A proline sits in a loop between a helix and a strand of S-adenosylmethionine decarboxylase from Actinomycetes, and the nanobody followed here was modelled across all three features. The structures and binding outcomes below were computed, and none came from an experiment.

Target sequence: MGDRVNDFDFTGTHVLCDISAVAPELIENDDHVLKAVLRGIEASGATLCGTQSKKFEPLGVTAVFVLSESHVSVHTYPERCSLFVDAFTCGTTCDPERIVHEVLRALGPCETRTSVIHRGTPARSLTSVVGAL

Starting nanobody: EVKLVESGGGLVQPGGSLRLSCAASGRISSNSSMGWYRQTPGKQRDLVAGITIDGENVYGDSVKGRFTISRDNTKNTVYLQMNSLKPEDTAVYYCAASAEEDSSLNRKIYWGQGTQVTVSS

Modelled complex:
């Protein structure tokens, strides 16, 4: 596998979490959830590149966090005591479940439904790929 | 098995105080969030107060400044101190906790049996 091997792992893990029965005061427009996402990104090993958010009237926020490895998005519905979190990281070195876990740590009693989707194609030796083609 | 047992409800005059307790057992731990909800006949349960896993307290708007939630992790118990009680605080008060099911990302809310609080002169 010497220095000619390109160890690129074209894979990603996408965690989709529906959170309900949340205290609306924790997911309104006060940045509480967004701060929890930032802690989760740091804990996941991912690199934050930028953030865009929109606060809605009367309540609610949508935020997207651009990572060098992919993204996280959050959409809150305080009027329904609910929010959606999705966290996608590429490769095998980051843990997107840590992002969702940190969000859950910032919430009171709640109910969740989570899906984990594995995407892409596992890495293979570039030398092996060239030989097979 | 998760079990939540409330106590401390009762009849009190307006302006009075009560302290509710909720003892938790089973898979409820210091890593579980806990809180109090209340329900009047014909309505959904509303948040009264909650404690996040990170230890932050949350209150419903109608009880801010009058109610205080606290937690004793060594006894796995959550408390609700209710001061300056009003007739509109009359409700069944339910303890709630969320615990992990089959992963740290899948949580379910568990409810106590409820304790009646009646505020009337």
């Amino acid at each position: 596998m010497g220095d000619r091997v390109n160890d690129f792992d074209f894979t990603g893990t996408h965690v989709l979490c529906d959170i309900s029965a949340v205290a609306p005061e924790l997911i309104e427009n006060d940045d509480h959830v967004l701060k929890a996402v930032l802690r989760g990104i740091e804990a996941s090993g991912a690199t934050l590149c930028g953030t865009q958010s929109k606060k809605f009237e009367p309540l609610g926020v949508t935020a997207v966090f651009v990572l060098s490895e992919s993204h996280v998005s959050v959409h809150t519905y305080p009027e329904r005591c609910s929010l959606f979190v999705d966290a996608f990281t590429c490769g095998t070195t980051c843990d997107p479940e840590r992002i969702v876990h940190e969000v859950l740590r910032a919430l009171g009693p709640c109910e969740t439904r989570t899906s984990v989707i594995h995407r892409g194609t596992p890495a293979r030796s570039l030398t092996s790929v060239v030989g097979a083609l | 098995e998760v079990k939540l047992v409330e106590s401390g409800g009762g009849l009190v005059q307006p302006g009075g105080s009560l302290r509710l307790s909720c003892a938790a057992s089973g898979r409820i731990s210091s890593n579980s969030s806990m809180g109090w909800y209340r329900q009047t006949p014909g309505k959904q349960r509303d948040l009264v107060a909650g404690i996040t896993i990170d230890g932050e307290n949350v209150y419903g708007d109608s009880v801010k400044g009058r109610f205080t939630i606290s937690r004793d992790n060594t006894k796995n118990t959550v408390y609700l101190q209710m001061n300056s009680l009003k007739p509109e605080d009359t409700a069944v008060y339910y303890c709630a906790a969320s615990a992990e099911e089959d992963s740290s990302l899948n949580r379910k809310i568990y409810w106590g049996q409820g304790t009646q609080v009646t505020v009337s002169s």

Residues are numbered sequentially along each chain, not by an antibody scheme. The proline, target P109, initially touched binder S33 in CDR1 and binder A96, S98 and I109 in CDR3. CDR2 lay against the end of the target helix, R105 to L107, while CDR3 hydrogen-bonded to the target strand at T112 and T114. Each design was made from the best so far, called the parent.

The first design, N31P/R107G, was predicted to bind worse than the starting nanobody. Binder N31 had no steady target contact, and proline only grazed target R105. Glycine at binder position 107 kept the backbone hydrogen bonds to target T112 but lost the arginine's packing against target L104. That loss is a plausible cause, although the proline may have contributed.

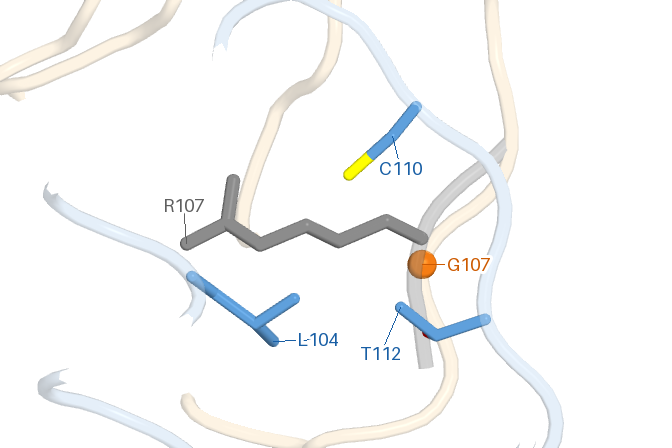
R107G is shown near target L104, C110 and T112, with the old side chain in gray, the new residue in orange and the target in blue. Throughout, dashed lines are the polar contacts of just the one model drawn; a bond that most other predictions lack is treated as absent in the text.

With R107L alone, predicted binding was stronger. Leucine preserved the backbone hydrogen bonds and the contact with target L104, and it added packing against target T112, while binder S98 lost its packing on target P109. A compact, uncharged side chain probably suited this largely nonpolar patch better than arginine did. This design became the parent.

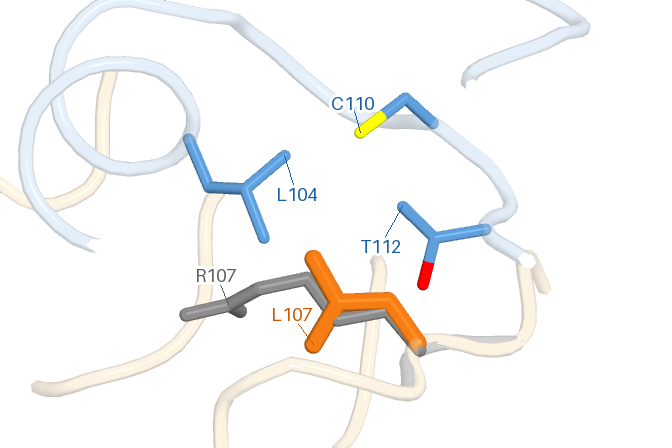
R107L is shown beside target L104, C110 and T112.

T52W/L107W was predicted to be harmful. Binder T52 had rested against target A106 and L107, whereas tryptophan reached target L26, A106, G108 and P109. The tryptophan at binder position 107 added target C110 to its contacts. However, the hydrogen bonds from binder S33 to target G108 and from binder I53 to target R105 disappeared, suggesting that the large rings gained surface at the cost of a close backbone fit.

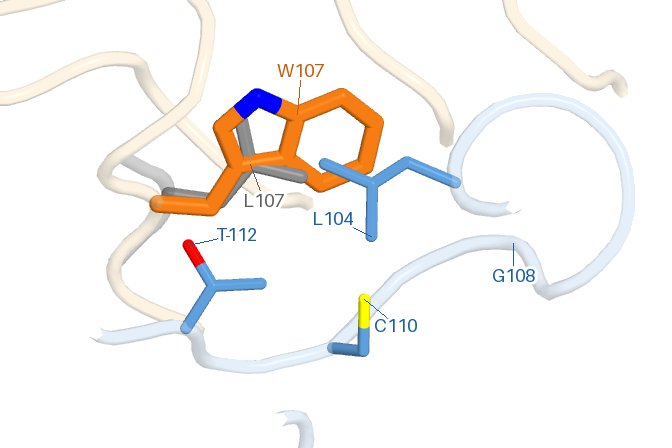
L107W is shown among target L104, G108, C110 and T112.

Predicted binding was weaker with N106T. The binder's asparagine had hydrogen-bonded to the backbone of target T114, but threonine only brushed target T112. Binder A96 also came away from target P109. Although both side chains are polar, threonine is shorter and may have been unable to reach the same partner.

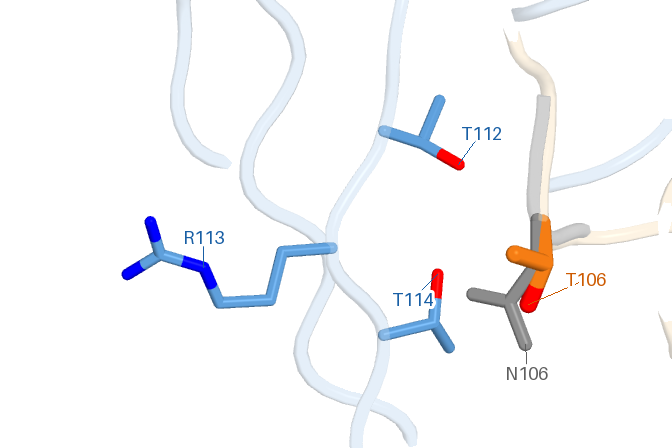
N106T is shown alongside target T112, R113 and T114.

The D54Q/L107P design was predicted to bind far worse, and it could not be placed reliably on the target. In the parent, binder D54 formed a salt bridge with target R39, and binder L107 paired its backbone with target T112. Glutamine removes the negative charge, while proline lacks a backbone amide hydrogen and restricts the chain's shape. Either mutation could have been responsible.

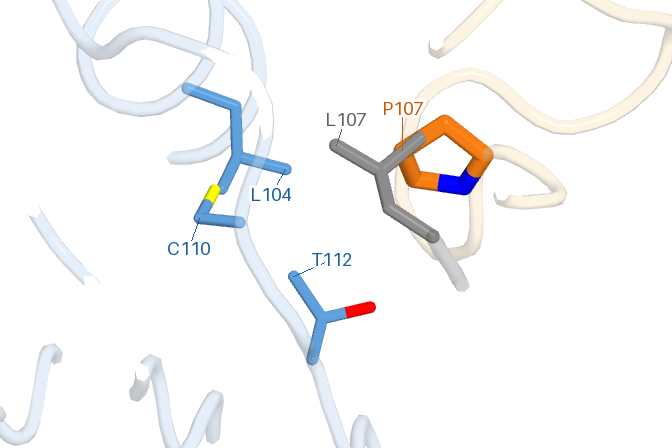
L107P is shown with target L104, C110 and T112.

On its own, T52M was predicted to be harmful. Methionine kept the contact with target A106 but lost target L107. Binder I53 and D54 both gave up their backbone hydrogen bonds to target R105, and binder S33 lost its bond to target G108. The longer side chain seems to have disturbed the way CDR2 sat on the helix end.

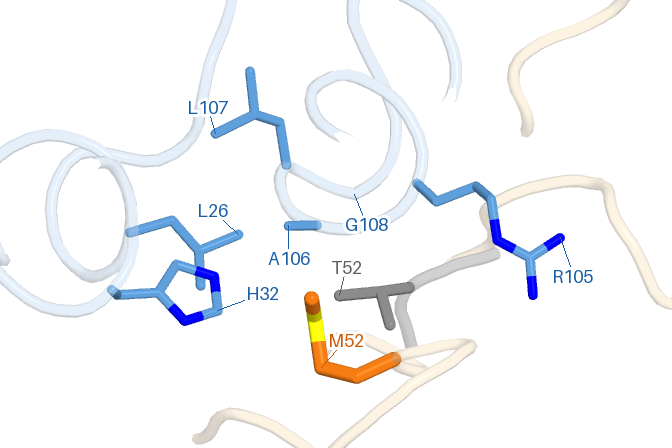
T52M is shown near target L26, H32 and R105 through G108.

I109T made predicted binding far weaker. In the parent, this binder isoleucine lay against target A21, P109, C110 and E111. The variant yielded no dependable bound structure, so its contacts could not be read. Threonine is branched like isoleucine but smaller and polar, which points to a need for hydrophobic bulk here.

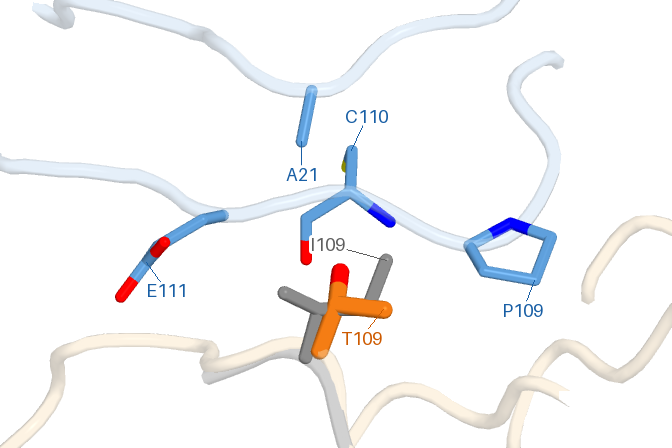
I109T is shown with the variant laid onto the parent's pose, near target A21, P109, C110 and E111.

The next design, A96S, was predicted to bind worse. The binder's alanine had packed against target P109, which serine scarcely reached. A new hydrogen bond between binder S104 and target H101 evidently did not compensate. A hydroxyl was probably a poorer neighbour for the proline ring than a plain methyl group.

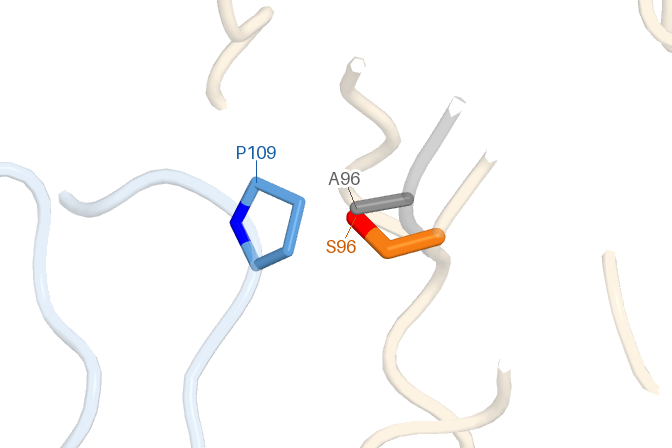
A96S is shown next to target P109.

For S33L/A96L, predicted binding was far weaker. Both leucines still touched target P109, but binder position 33 lost its hydrogen bond to target G108. The bonds from binder D54 to target R105 and from binder S98 to target C110 also went. Crowding around the proline is a reasonable inference, though neither leucine was tested alone.

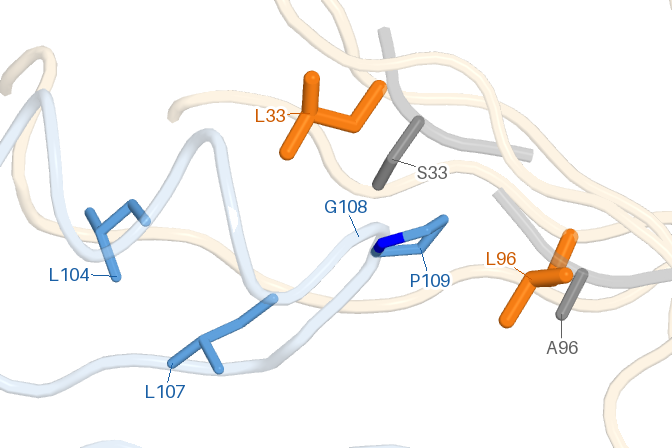
S33L and A96L are shown with target L104, L107, G108 and P109.

T52E/A97L was predicted to be harmless but brought no gain, so the parent stayed. Glutamate gave up the threonine's packing on target A106 and L107 and only skimmed target R105, while binder position 97 lost its faint contact with target P109. Binder I53 exchanged its backbone bond to target R105 for packing on target L26 and A106, which may have offset the losses.

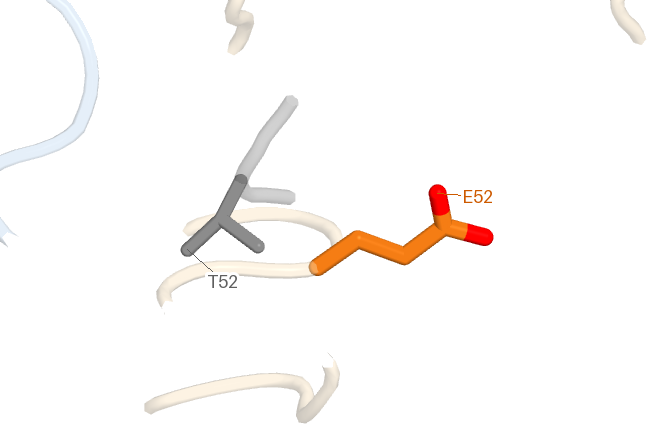
T52E is shown with the parent laid onto the new pose and no target residue near enough to draw.

Predicted binding was also about the same with T52I/V58W. Isoleucine retained target A106 but not target L107, and tryptophan extended the valine's contact with target L26 to include target E25. Meanwhile, binder S33 and D54 lost their hydrogen bonds to the target backbone. Extra packing may have balanced the missing bonds, and neither mutation was kept.

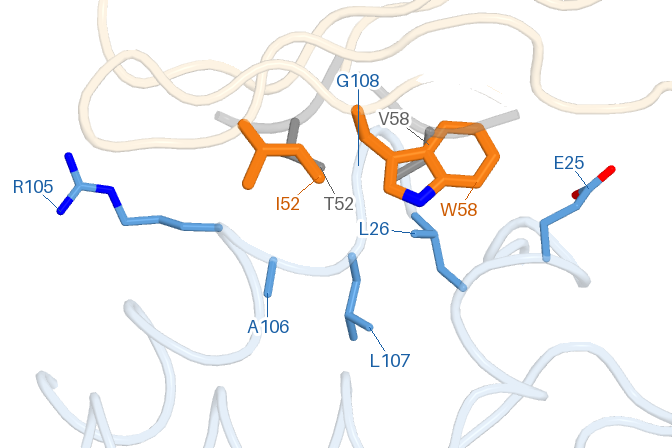
T52I and V58W are shown with target E25, L26 and R105 through G108.

I53A/K108R was predicted to bind better. Alanine kept the isoleucine's backbone hydrogen bond and packing with target R105, so those contacts did not need a large side chain. Binder K108 had formed a salt bridge with target E111, whereas arginine only lightly touched target C110 and E111. Next door, binder I109 gained a backbone hydrogen bond to target E111, but packing was lost on target A21, on target L107, and between binder A96 and target P109. These contacts do not clearly explain the gain, and neither mutation can be credited alone. Both joined R107L in the new parent.

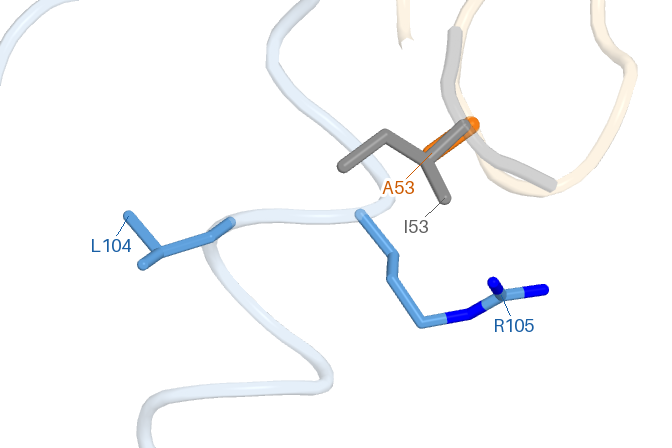
I53A is shown beside target L104 and R105.

Against this parent, S33P/E56Y was predicted to be neutral. Proline lay against target G108 and P109, as serine had. Binder E56 had hardly reached target H32, while tyrosine packed on both target L26 and H32. Binder I109, however, lost its backbone bond to target E111, perhaps cancelling the added packing. The pair was not carried forward.

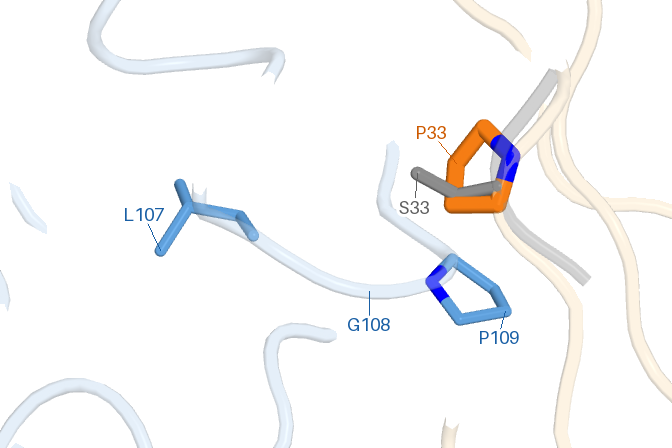
S33P is shown with target L107, G108 and P109.

Y59W/L105H left predicted binding essentially unchanged, and the parent was retained. Binder position 59 barely reached target E25 with either ring. Binder L105 had nestled against target E97, V100, H101 and T114, with backbone hydrogen bonds to the strand, yet histidine made only a glancing contact with target T112. New packing by binder N106 on target T112 and R113 may have helped, but the contacts do not fully explain why so large a loss was tolerated.

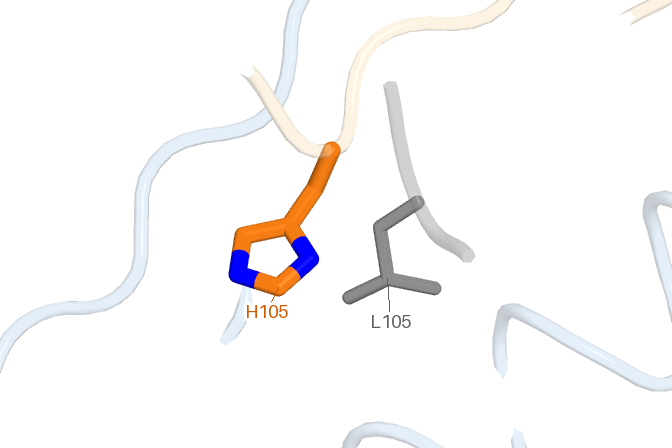
L105H is shown with the parent laid onto the new pose and no target residue close enough to appear.

The N31W/L107T design was predicted to bind worse. Tryptophan gave binder position 31 a new contact with target H101. Threonine kept the backbone bonds to target T112 and added a hydrogen bond to the backbone of target C110, but it lost the leucine's packing on target L104 and T112. As with R107G, this suggests that covering target L104 mattered, although both designs also changed binder position 31.

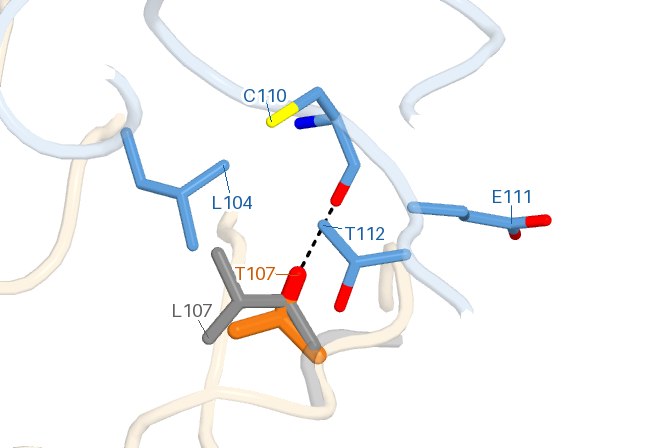
L107T is shown near target L104, C110, E111 and T112.

With D54S/S98Y, predicted binding was far weaker, and no trustworthy arrangement of the complex emerged. Serine could not supply the charge that binder D54 had offered target R39. Tyrosine put a large ring where binder S98 had hydrogen-bonded to the backbone of target C110. Either change, or both, could account for the result.

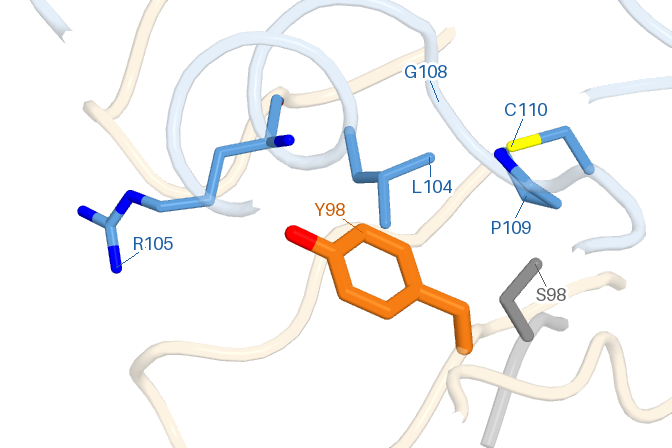
S98Y is shown among target L104, R105, G108, P109 and C110.

The best design overall was I53A/R107L/K108R, which was predicted to bind far better than the starting nanobody and had a confidently modelled interface.

Final nanobody: EVKLVESGGGLVQPGGSLRLSCAASGRISSNSSMGWYRQTPGKQRDLVAGITADGENVYGDSVKGRFTISRDNTKNTVYLQMNSLKPEDTAVYYCAASAEEDSSLNLRIYWGQGTQVTVSS

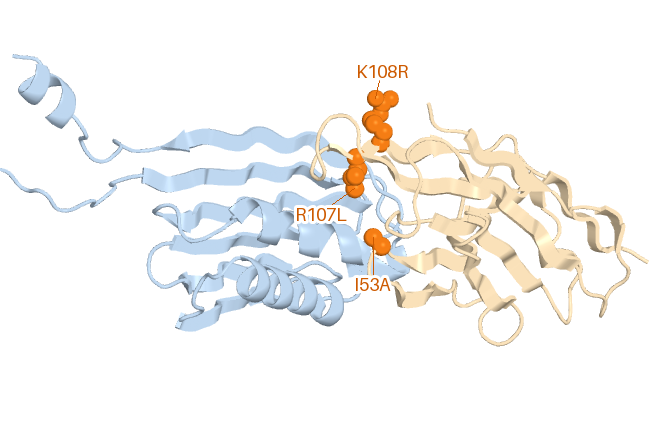
The final complex is shown with the target in pale blue, the binder in pale orange and the side chains that differ from the start as orange spheres.

The predictions favored a binder whose CDR3 hydrogen-bonds along the target strand from C110 to T114 and covers the adjacent surface with aliphatic side chains. The clearest evidence, from single mutations, supported leucine at binder position 107 against target L104 and T112, isoleucine at binder position 109 against target P109, and asparagine at binder position 106 reaching target T114. Binder L105 looked well packed, but its replacement was tolerated in the one pair tested.

At the helix end, the predictions favored keeping the CDR2 backbone close to target R105, with a compact threonine at binder position 52 and an aspartate at binder position 54 facing target R39. Both designs that removed this aspartate were predicted to bind far worse, though each carried a second mutation. Binder A53 and R108 were supported only as a pair.

The changes to avoid were polar replacements at binder positions 96 and 109 and, on the evidence of paired mutations, bulky residues crowding target P109 from binder positions 33, 96 and 98, or a proline at binder position 107. Designs that added aromatic rings often gained contacts, yet none was predicted to bind better than its parent.